# Nanobody variants against a MazF family transcriptional regulator

The target is a MazF family transcriptional regulator from Pseudomonadota.

Target sequence: MERLIRGGIHLARLDPAKGAEIGKLRPVALLSAPEILEIDSPLLFVCPLSSRSEPRYASLHVPLSPRDDLKAESFALVEHCRAISRTRLCGPPIARLTESEIEVVLHRLMRLVGL

Starting nanobody, numbered sequentially like the target: QVQLVESGGALVQPGGSLRLSCAASGFTLPIDSTRWYRQAPGKEREWVAAIFFSMGIETYEDSVKGRFTISRDDARNTVYLQMNSLKPEDTAVYYCAADEQPPLPGAFDDLDYDHWGQGTQVTVSS

Backbone model:
């Protein structure tokens, strides 16, 4: 199995979901600290991706240019960040966030929680 | 009413090829992704391949990579799984699943839009 790396984009099963929670099988970016990934933690902190961004939430959506197997413009939906079991991941890595993009996502996450 | 219908399953010899179809109907929103799964007798259902239309993702489970290819025909609202170099280990019931694009970007609800077909049997043996 390939090693999990911060910023790595993988498919994840996000069901069941309730209300406004994002569900289904979707690509997610790993946000867990490298130290957490190195110990094979059973929990991962992730940011789901979407092909679309709603203007009302644009300050929380981080645009991602195409790269690797992510072939079209996409968005990291910071308001949907969550913990998941690592067993929810499917298949090989699809792509990776740049270090700059990781910093932006984390910064917006801090703003979301009032920091 | 939403329906997914798989077809194309058959009995084939090792090394043979098959093309499975997943025909979708009754969707009121654009389909965002289609995925293939398989389940062998006595085993858990496993993910095989996925295609995400708007993000341009096509990805495969390691054991089928290089042998299976997922593709679509937008005019027919159908997704295909081309299976080459088939092995006895590929014997299973194959299911497709699809989900609709949410009505608003970034807005989701608990409506179930992850739909499944009834499956098509693939048997690889001499």
């Amino acid at each position: 199995m390939e090693r999990l790396i911060r910023g790595g984009i993988h498919l994840a099963r996000l069901d069941p979901a309730k209300g406004a929670e994002i569900g289904k099988l979707r690509p997610v970016a790993l946000l867990s600290a490298p130290e957490i990934l190195e110990i094979d933690s059973p929990l991962l902190f992730v940011c789901p991706l979407s092909s679309r961004s709603e203007p009302r939430y644009a300050s929380l959506h981080v645009p991602l240019s195409p790269r690797d197997d992510l072939k079209a413009e996409s968005f990291a939906l910071v308001e949907h960040c969550r913990a998941i079991s690592r067993t929810r991941l499917c298949g090989p890595p699809i792509a990776r966030l740049t270090e700059s993009e990781i910093e932006v996502v984390l910064h917006r996450l801090m703003r979301l929680v009032g920091l | 009413q939403v329906q997914l219908v798989e077809s194309g399953g058959a009995l084939v010899q090792p090394g043979g090829s098959l093309r499975l179809s997943c025909a979708a109907s009754g969707f009121t929103l654009p389909i965002d992704s289609t995925r293939w799964y398989r389940q062998a007798p006595g085993k858990e259902r496993e993910w095989v391949a996925a295609i995400f239309f708007s993000m341009g993702i096509e990805t495969y489970e390691d054991s089928v990579k290089g042998r299976f290819t997922i593709s679509r025909d937008d005019a027919r609202n159908t997704v295909y799984l081309q299976m080459n170099s088939l092995k006895p280990e590929d014997t299973a019931v194959y299911y497709c699943a699809a989900d609709e694009q949410p009505p608003l970007p970034g807005a989701f609800d608990d409506l179930d839009y992850d739909h499944w077909g009834q499956g098509t049997q693939v048997t690889v043996s001499s």

Every structure and every effect on binding described here comes from computation rather than experiment.

Design 1. The replacements under evaluation are F108I/L111D, and the result is a predicted tighter binder than the starting nanobody. In CDR3, F108 lies against target I22 and H80, whereas the smaller I108 rests on target G19 and A20. Binder position 111 has no steady partner before or after. Elsewhere, binder D99 gains a salt bridge to target K24, while binder D32 loses one to target R26. Neither replacement can be credited alone, and both carry forward as the reference, the best design so far.

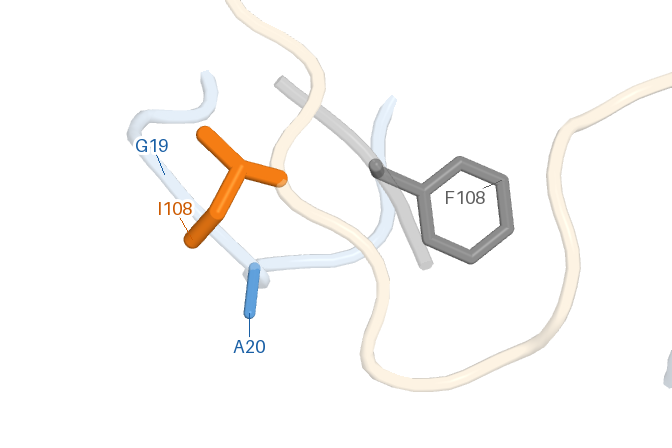
F108I beside target G19 and A20, with the old side chain gray, the new one orange and target residues blue. Throughout, dashed lines are the polar contacts of just the one model drawn; some don't hold up in repeat predictions, and the text doesn't count them.

Design 2. The predicted effect of G106R on binding is strongly favorable. The CDR3 glycine only grazes the target, while arginine packs against target A20 and I22. Binder E100 and D109 also gain hydrogen bonds to target K24 and G19, respectively, although binder P105 loses packing. The new positive charge sits near target R26 and R52, so the benefit probably comes from packing or a less flexible loop, despite the charge. This design becomes the reference.

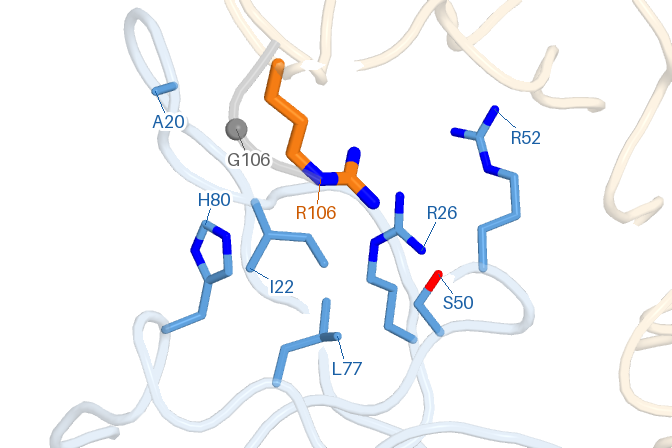
G106R among target A20, I22, R26, R52 and H80.

Design 3. With A107V, predicted affinity stays about level with the reference. Alanine and valine both merely brush target G19, so the extra bulk at this CDR3 position seems to find little to cover. The reference keeps alanine.

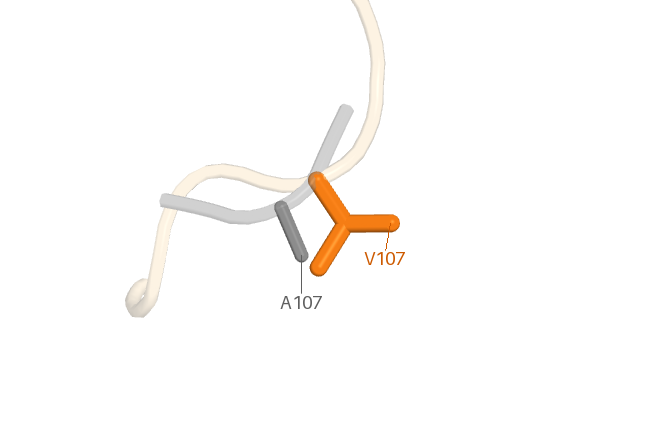
A107V, with no target residue close enough to be drawn.

Design 4. Here the replacements are E58I/R106F/A107V, and the nanobody is modelled to bind more tightly than the reference. Position 58 in CDR2 has no steady target contact either way. Binder F106 gives up the arginine's packing and only skims target R56, but it removes a positive charge from beside target R26 and R52. Binder V107 stays peripheral, while I108 settles back onto target G19 and A20. Relief of repulsion is a plausible cause, though R106F is not tested alone. All three replacements enter the reference.

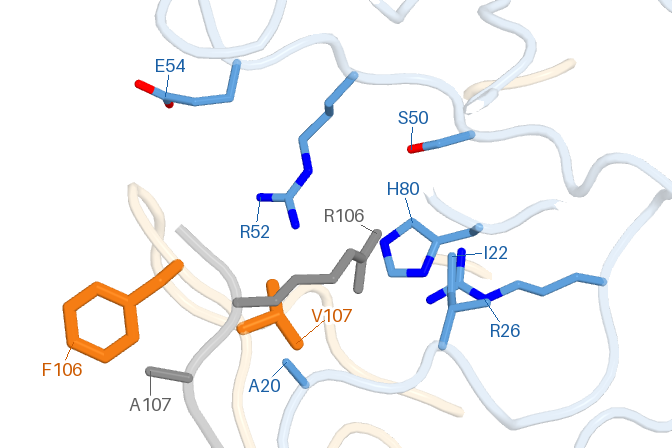
R106F and A107V with target A20, I22, R26, R52 and H80.

Design 5. The computed effect of I57W on binding is severely detrimental. In CDR2, I57 sits against the nonpolar target residues P27, L70 and I94. The variant yields no reliable pose, so its contacts are unknown, but tryptophan is probably too large for this patch. The reference is unchanged.

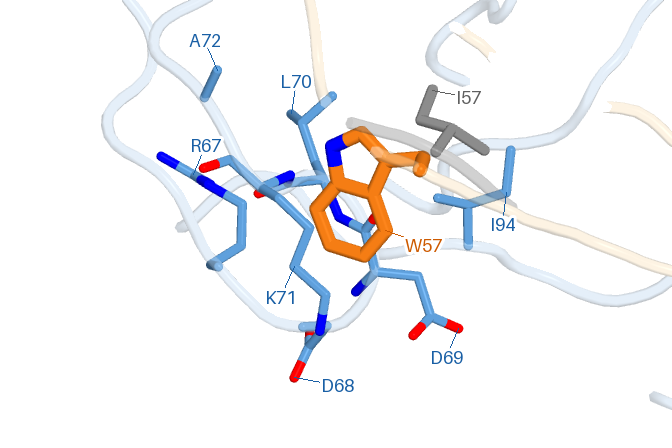
I57W overlaid on the reference pose, near target D69, L70, K71 and I94.

Design 6. With M55L/V107G, predicted affinity falls far below the reference. M55 in CDR2 reaches target P27, S50, S51, L70 and S74, and its backbone hydrogen-bonds to that of target K71 and A72. Binder V107 hardly meets the target. The variant cannot be placed with confidence. Branched leucine may fit poorly where flexible methionine lies, or glycine may loosen CDR3. Neither is kept.

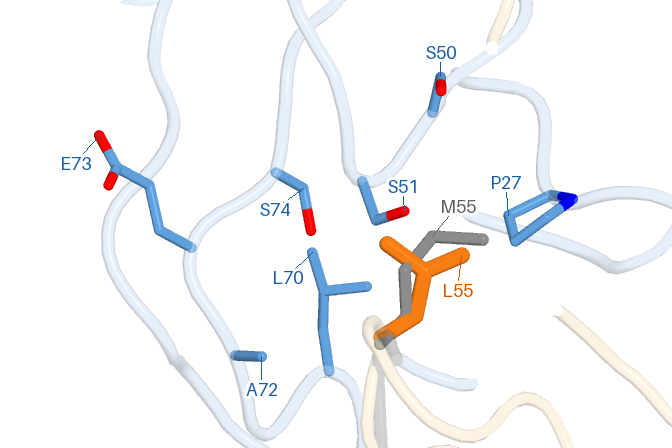
M55L among target P27, S50, S51, L70 and S74.

Design 7. The replacement is P105N, and it gives a much looser predicted binder than the reference. The CDR3 proline leans on target R56, and its ring restricts the loop backbone. No dependable complex emerges with asparagine, which may sacrifice both the packing and the loop's shape. Proline stays.

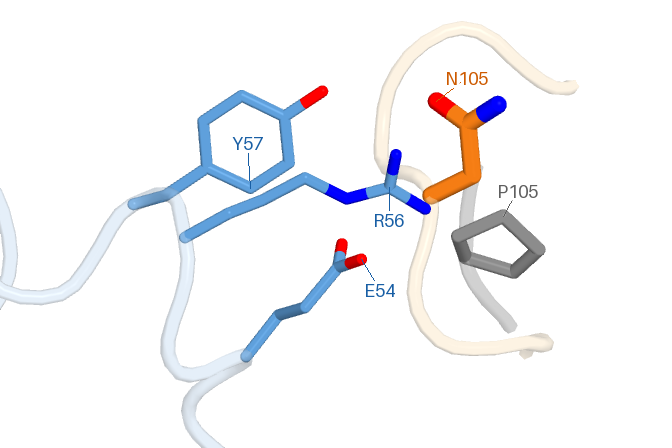
P105N near target E54, R56 and Y57.

Design 8. The modelled effect of R35Y/D99G on binding is strongly unfavorable. In the reference, R35 of CDR1 lies on target L25, and D99 of CDR3 forms a salt bridge with target K24. Glycine cannot supply that charge, and a tyrosine ring may not fit where the flexible arginine does. The variant's pose is uncertain and the two effects cannot be separated. The reference stands.

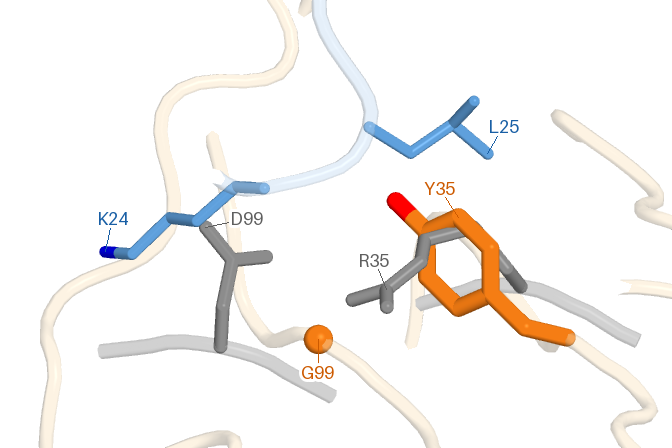
R35Y and D99G beside target K24 and L25.

Design 9. For G56D/L104Y, expected affinity is greatly diminished. G56 in CDR2 lightly touches target D69 and K71, and L104 in CDR3 packs against target R52. With no trustworthy pose, the reasons are conjecture: aspartate could repel target D69 or strain a backbone suited to glycine, and tyrosine could crowd target R52. Both are set aside.

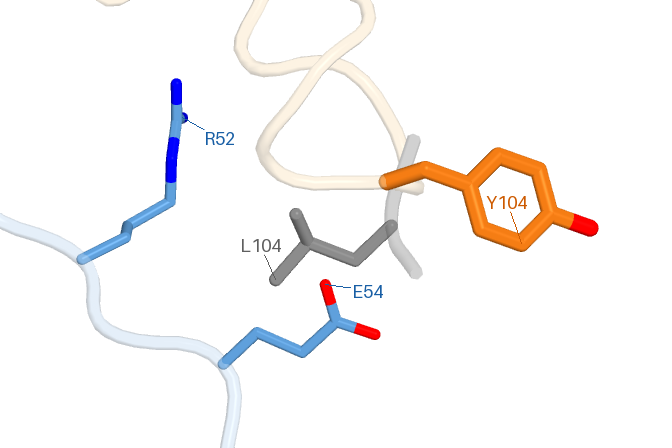
L104Y beside target R52 and E54.

Design 10. Under evaluation is G56Y/I57R/P105H, which is predicted to bind far more loosely than the reference. The replacements add bulk near target D69 and K71, bring a charge to the nonpolar patch of target P27, L70 and I94, and remove the proline that meets target R56. Any of these could be responsible, and the variant has no settled pose to distinguish them. None carries forward.

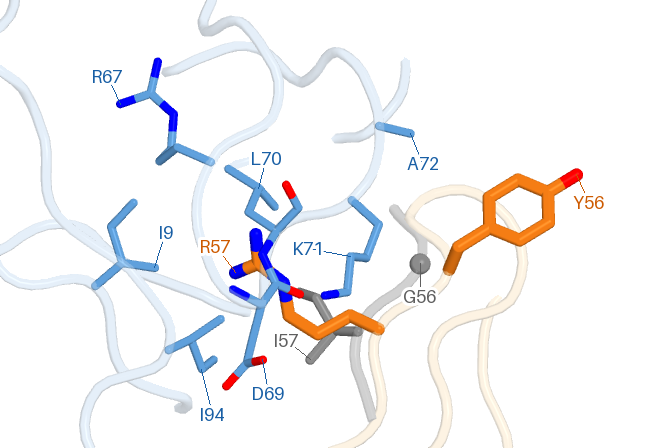
G56Y and I57R overlaid on the reference pose, near target D69, L70, K71 and I94.

Design 11. The predicted effect of R35T/I57V/D99I on binding is very harmful. Binder T35 still contacts target L25. The shorter V57 keeps target L70 and I94 but no longer reaches P27, and binder I99 touches target K24 without the former salt bridge. Binder D114 takes up a bridge to that lysine, but lies near the like charge of target D15. Binder E100 also loses its hydrogen bond and I108 its packing. Several modest losses seem to add up, and the reference is retained.

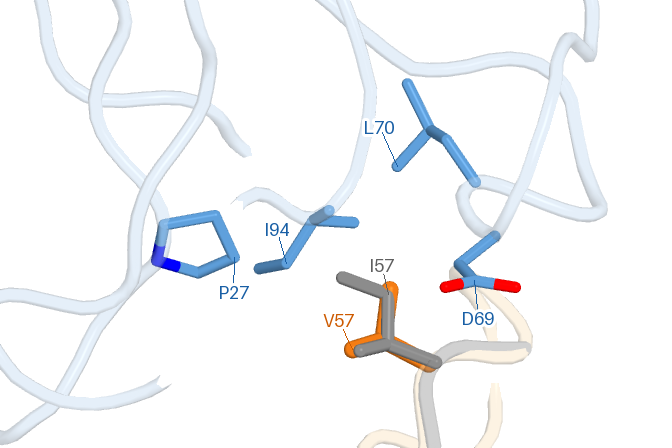
I57V with target P27, D69, L70 and I94.

Design 12. With G56S/I57V/L104N, computed affinity drops sharply against the reference. No convincing pose results. Valine may again fall short of target P27, asparagine offers less nonpolar surface to target R52 than leucine does, and serine restricts the CDR2 backbone near target D69 and K71. Their separate shares are unknown, and none is adopted.

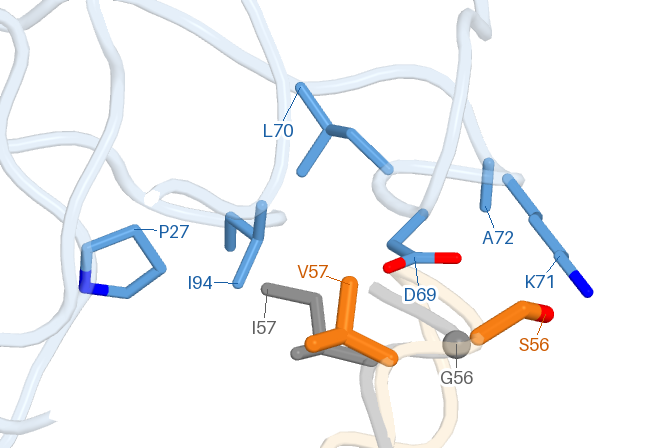
G56S and I57V near target P27, D69, L70, K71 and I94.

Design 13. The replacement is F52D, and the resulting nanobody is expected to bind much more weakly than the reference. F52 in CDR2 covers target L11, L25, R26 and P27. Aspartate might seem a partner for R26, but the surrounding surface is largely hydrophobic, and the variant finds no reliable pose. Losing the ring and burying a charge are the likely costs. Phenylalanine stays.

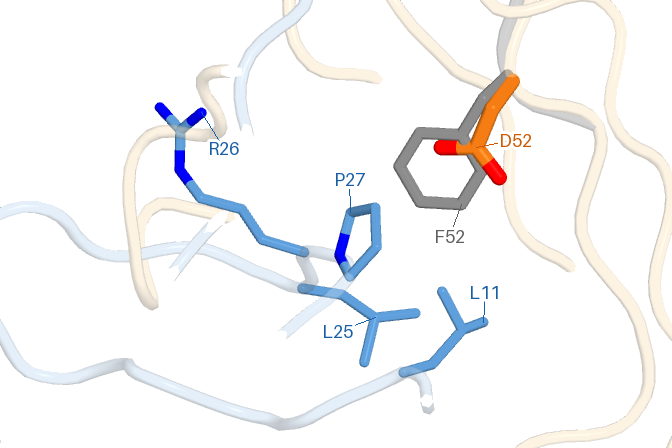
F52D overlaid on the reference pose, beside target L11, L25, R26 and P27.

Design 14. The modelled effect of M55S on binding is strongly detrimental. Serine could in principle keep the backbone hydrogen bonds to target K71 and A72, but it is too short to fill the space between target P27, S50 and L70. Although the variant's pose is unresolved, this single replacement suggests that the methionine side chain itself matters. The reference keeps it.

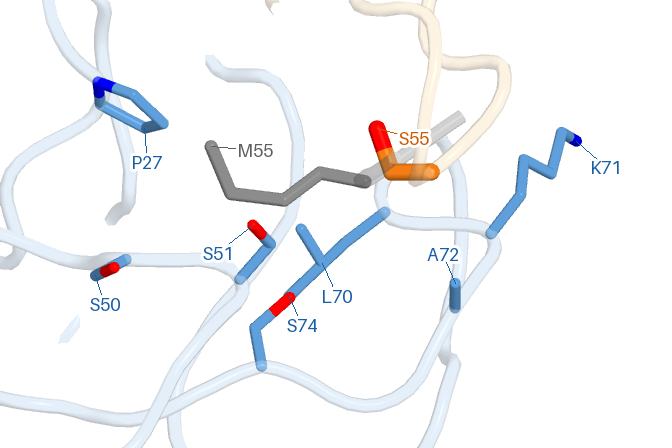
M55S overlaid on the reference pose, among target P27, S50, L70, K71 and A72.

Design 15. For V107W/I108T/D114E, predicted affinity is far lower than for the reference. Binder W107 gains broad contact with target E54, Y57, H61, E79 and H80, including a hydrogen bond to H80. However, binder T108 leaves target G19 and A20, and E114 trades packing on target K24 for a place near the like-charged target D15. Binder E100 and D111 lose hydrogen bonds to target K24 and A17, respectively. The new contacts apparently cannot repay the loosened hold on this target loop, and the design is not kept.

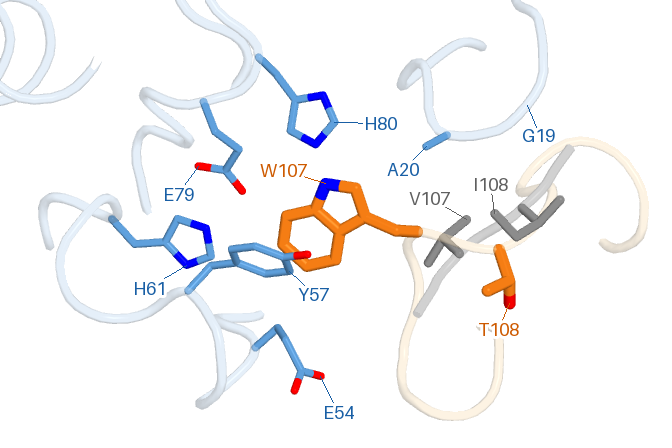
V107W and I108T with target G19, A20, E54, Y57, H61, E79 and H80.

Design 4 ranks best overall and is predicted to bind far more tightly than the starting nanobody, from which it differs by E58I/G106F/A107V/F108I/L111D.

Final sequence: QVQLVESGGALVQPGGSLRLSCAASGFTLPIDSTRWYRQAPGKEREWVAAIFFSMGIITYEDSVKGRFTISRDDARNTVYLQMNSLKPEDTAVYYCAADEQPPLPFVIDDDDYDHWGQGTQVTVSS

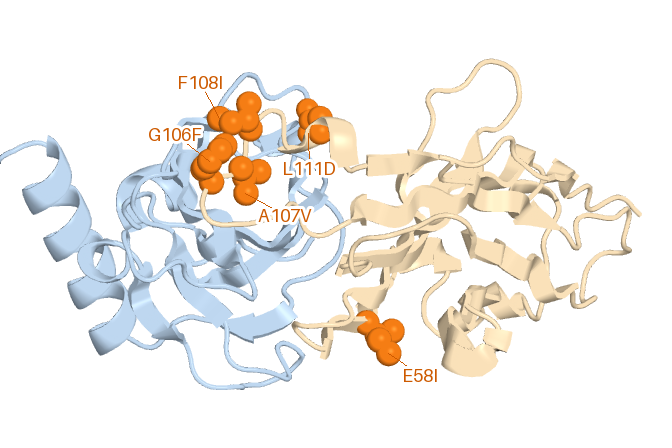
The whole final complex, with the target pale blue, the binder pale orange and side chains that differ from the start as orange spheres.

The predictions favor a binder with closely fitted hydrophobic side chains in CDR2: an aromatic F52 over target L11, L25 and P27, a long, flexible M55 beside target S50 and L70, and a medium-sized I57 against target P27, L70 and I94. Single replacements show that each position is sensitive. Binder W47 and T59, never varied, extend this surface onto target L11, and R35 rests on target L25.

In CDR3, they favor P105 against target R56 and acidic residues facing the target's basic ones. In the final model, binder D99 pairs with target K24, and D110 with target K24 and R26, while binder D109 and D111 hydrogen-bond to the backbone of the target loop from A17 to K24. Aliphatic L104 and I108 on the binder also appear suitable, though the evidence comes from combined replacements. Binder position 106 does better with a large side chain than with glycine, possibly best with an uncharged one. The predictions argue against charge or marked size changes at the hydrophobic CDR2 positions, against removing P105, and against combinations that give up the D99 salt bridge or the hold on that target loop.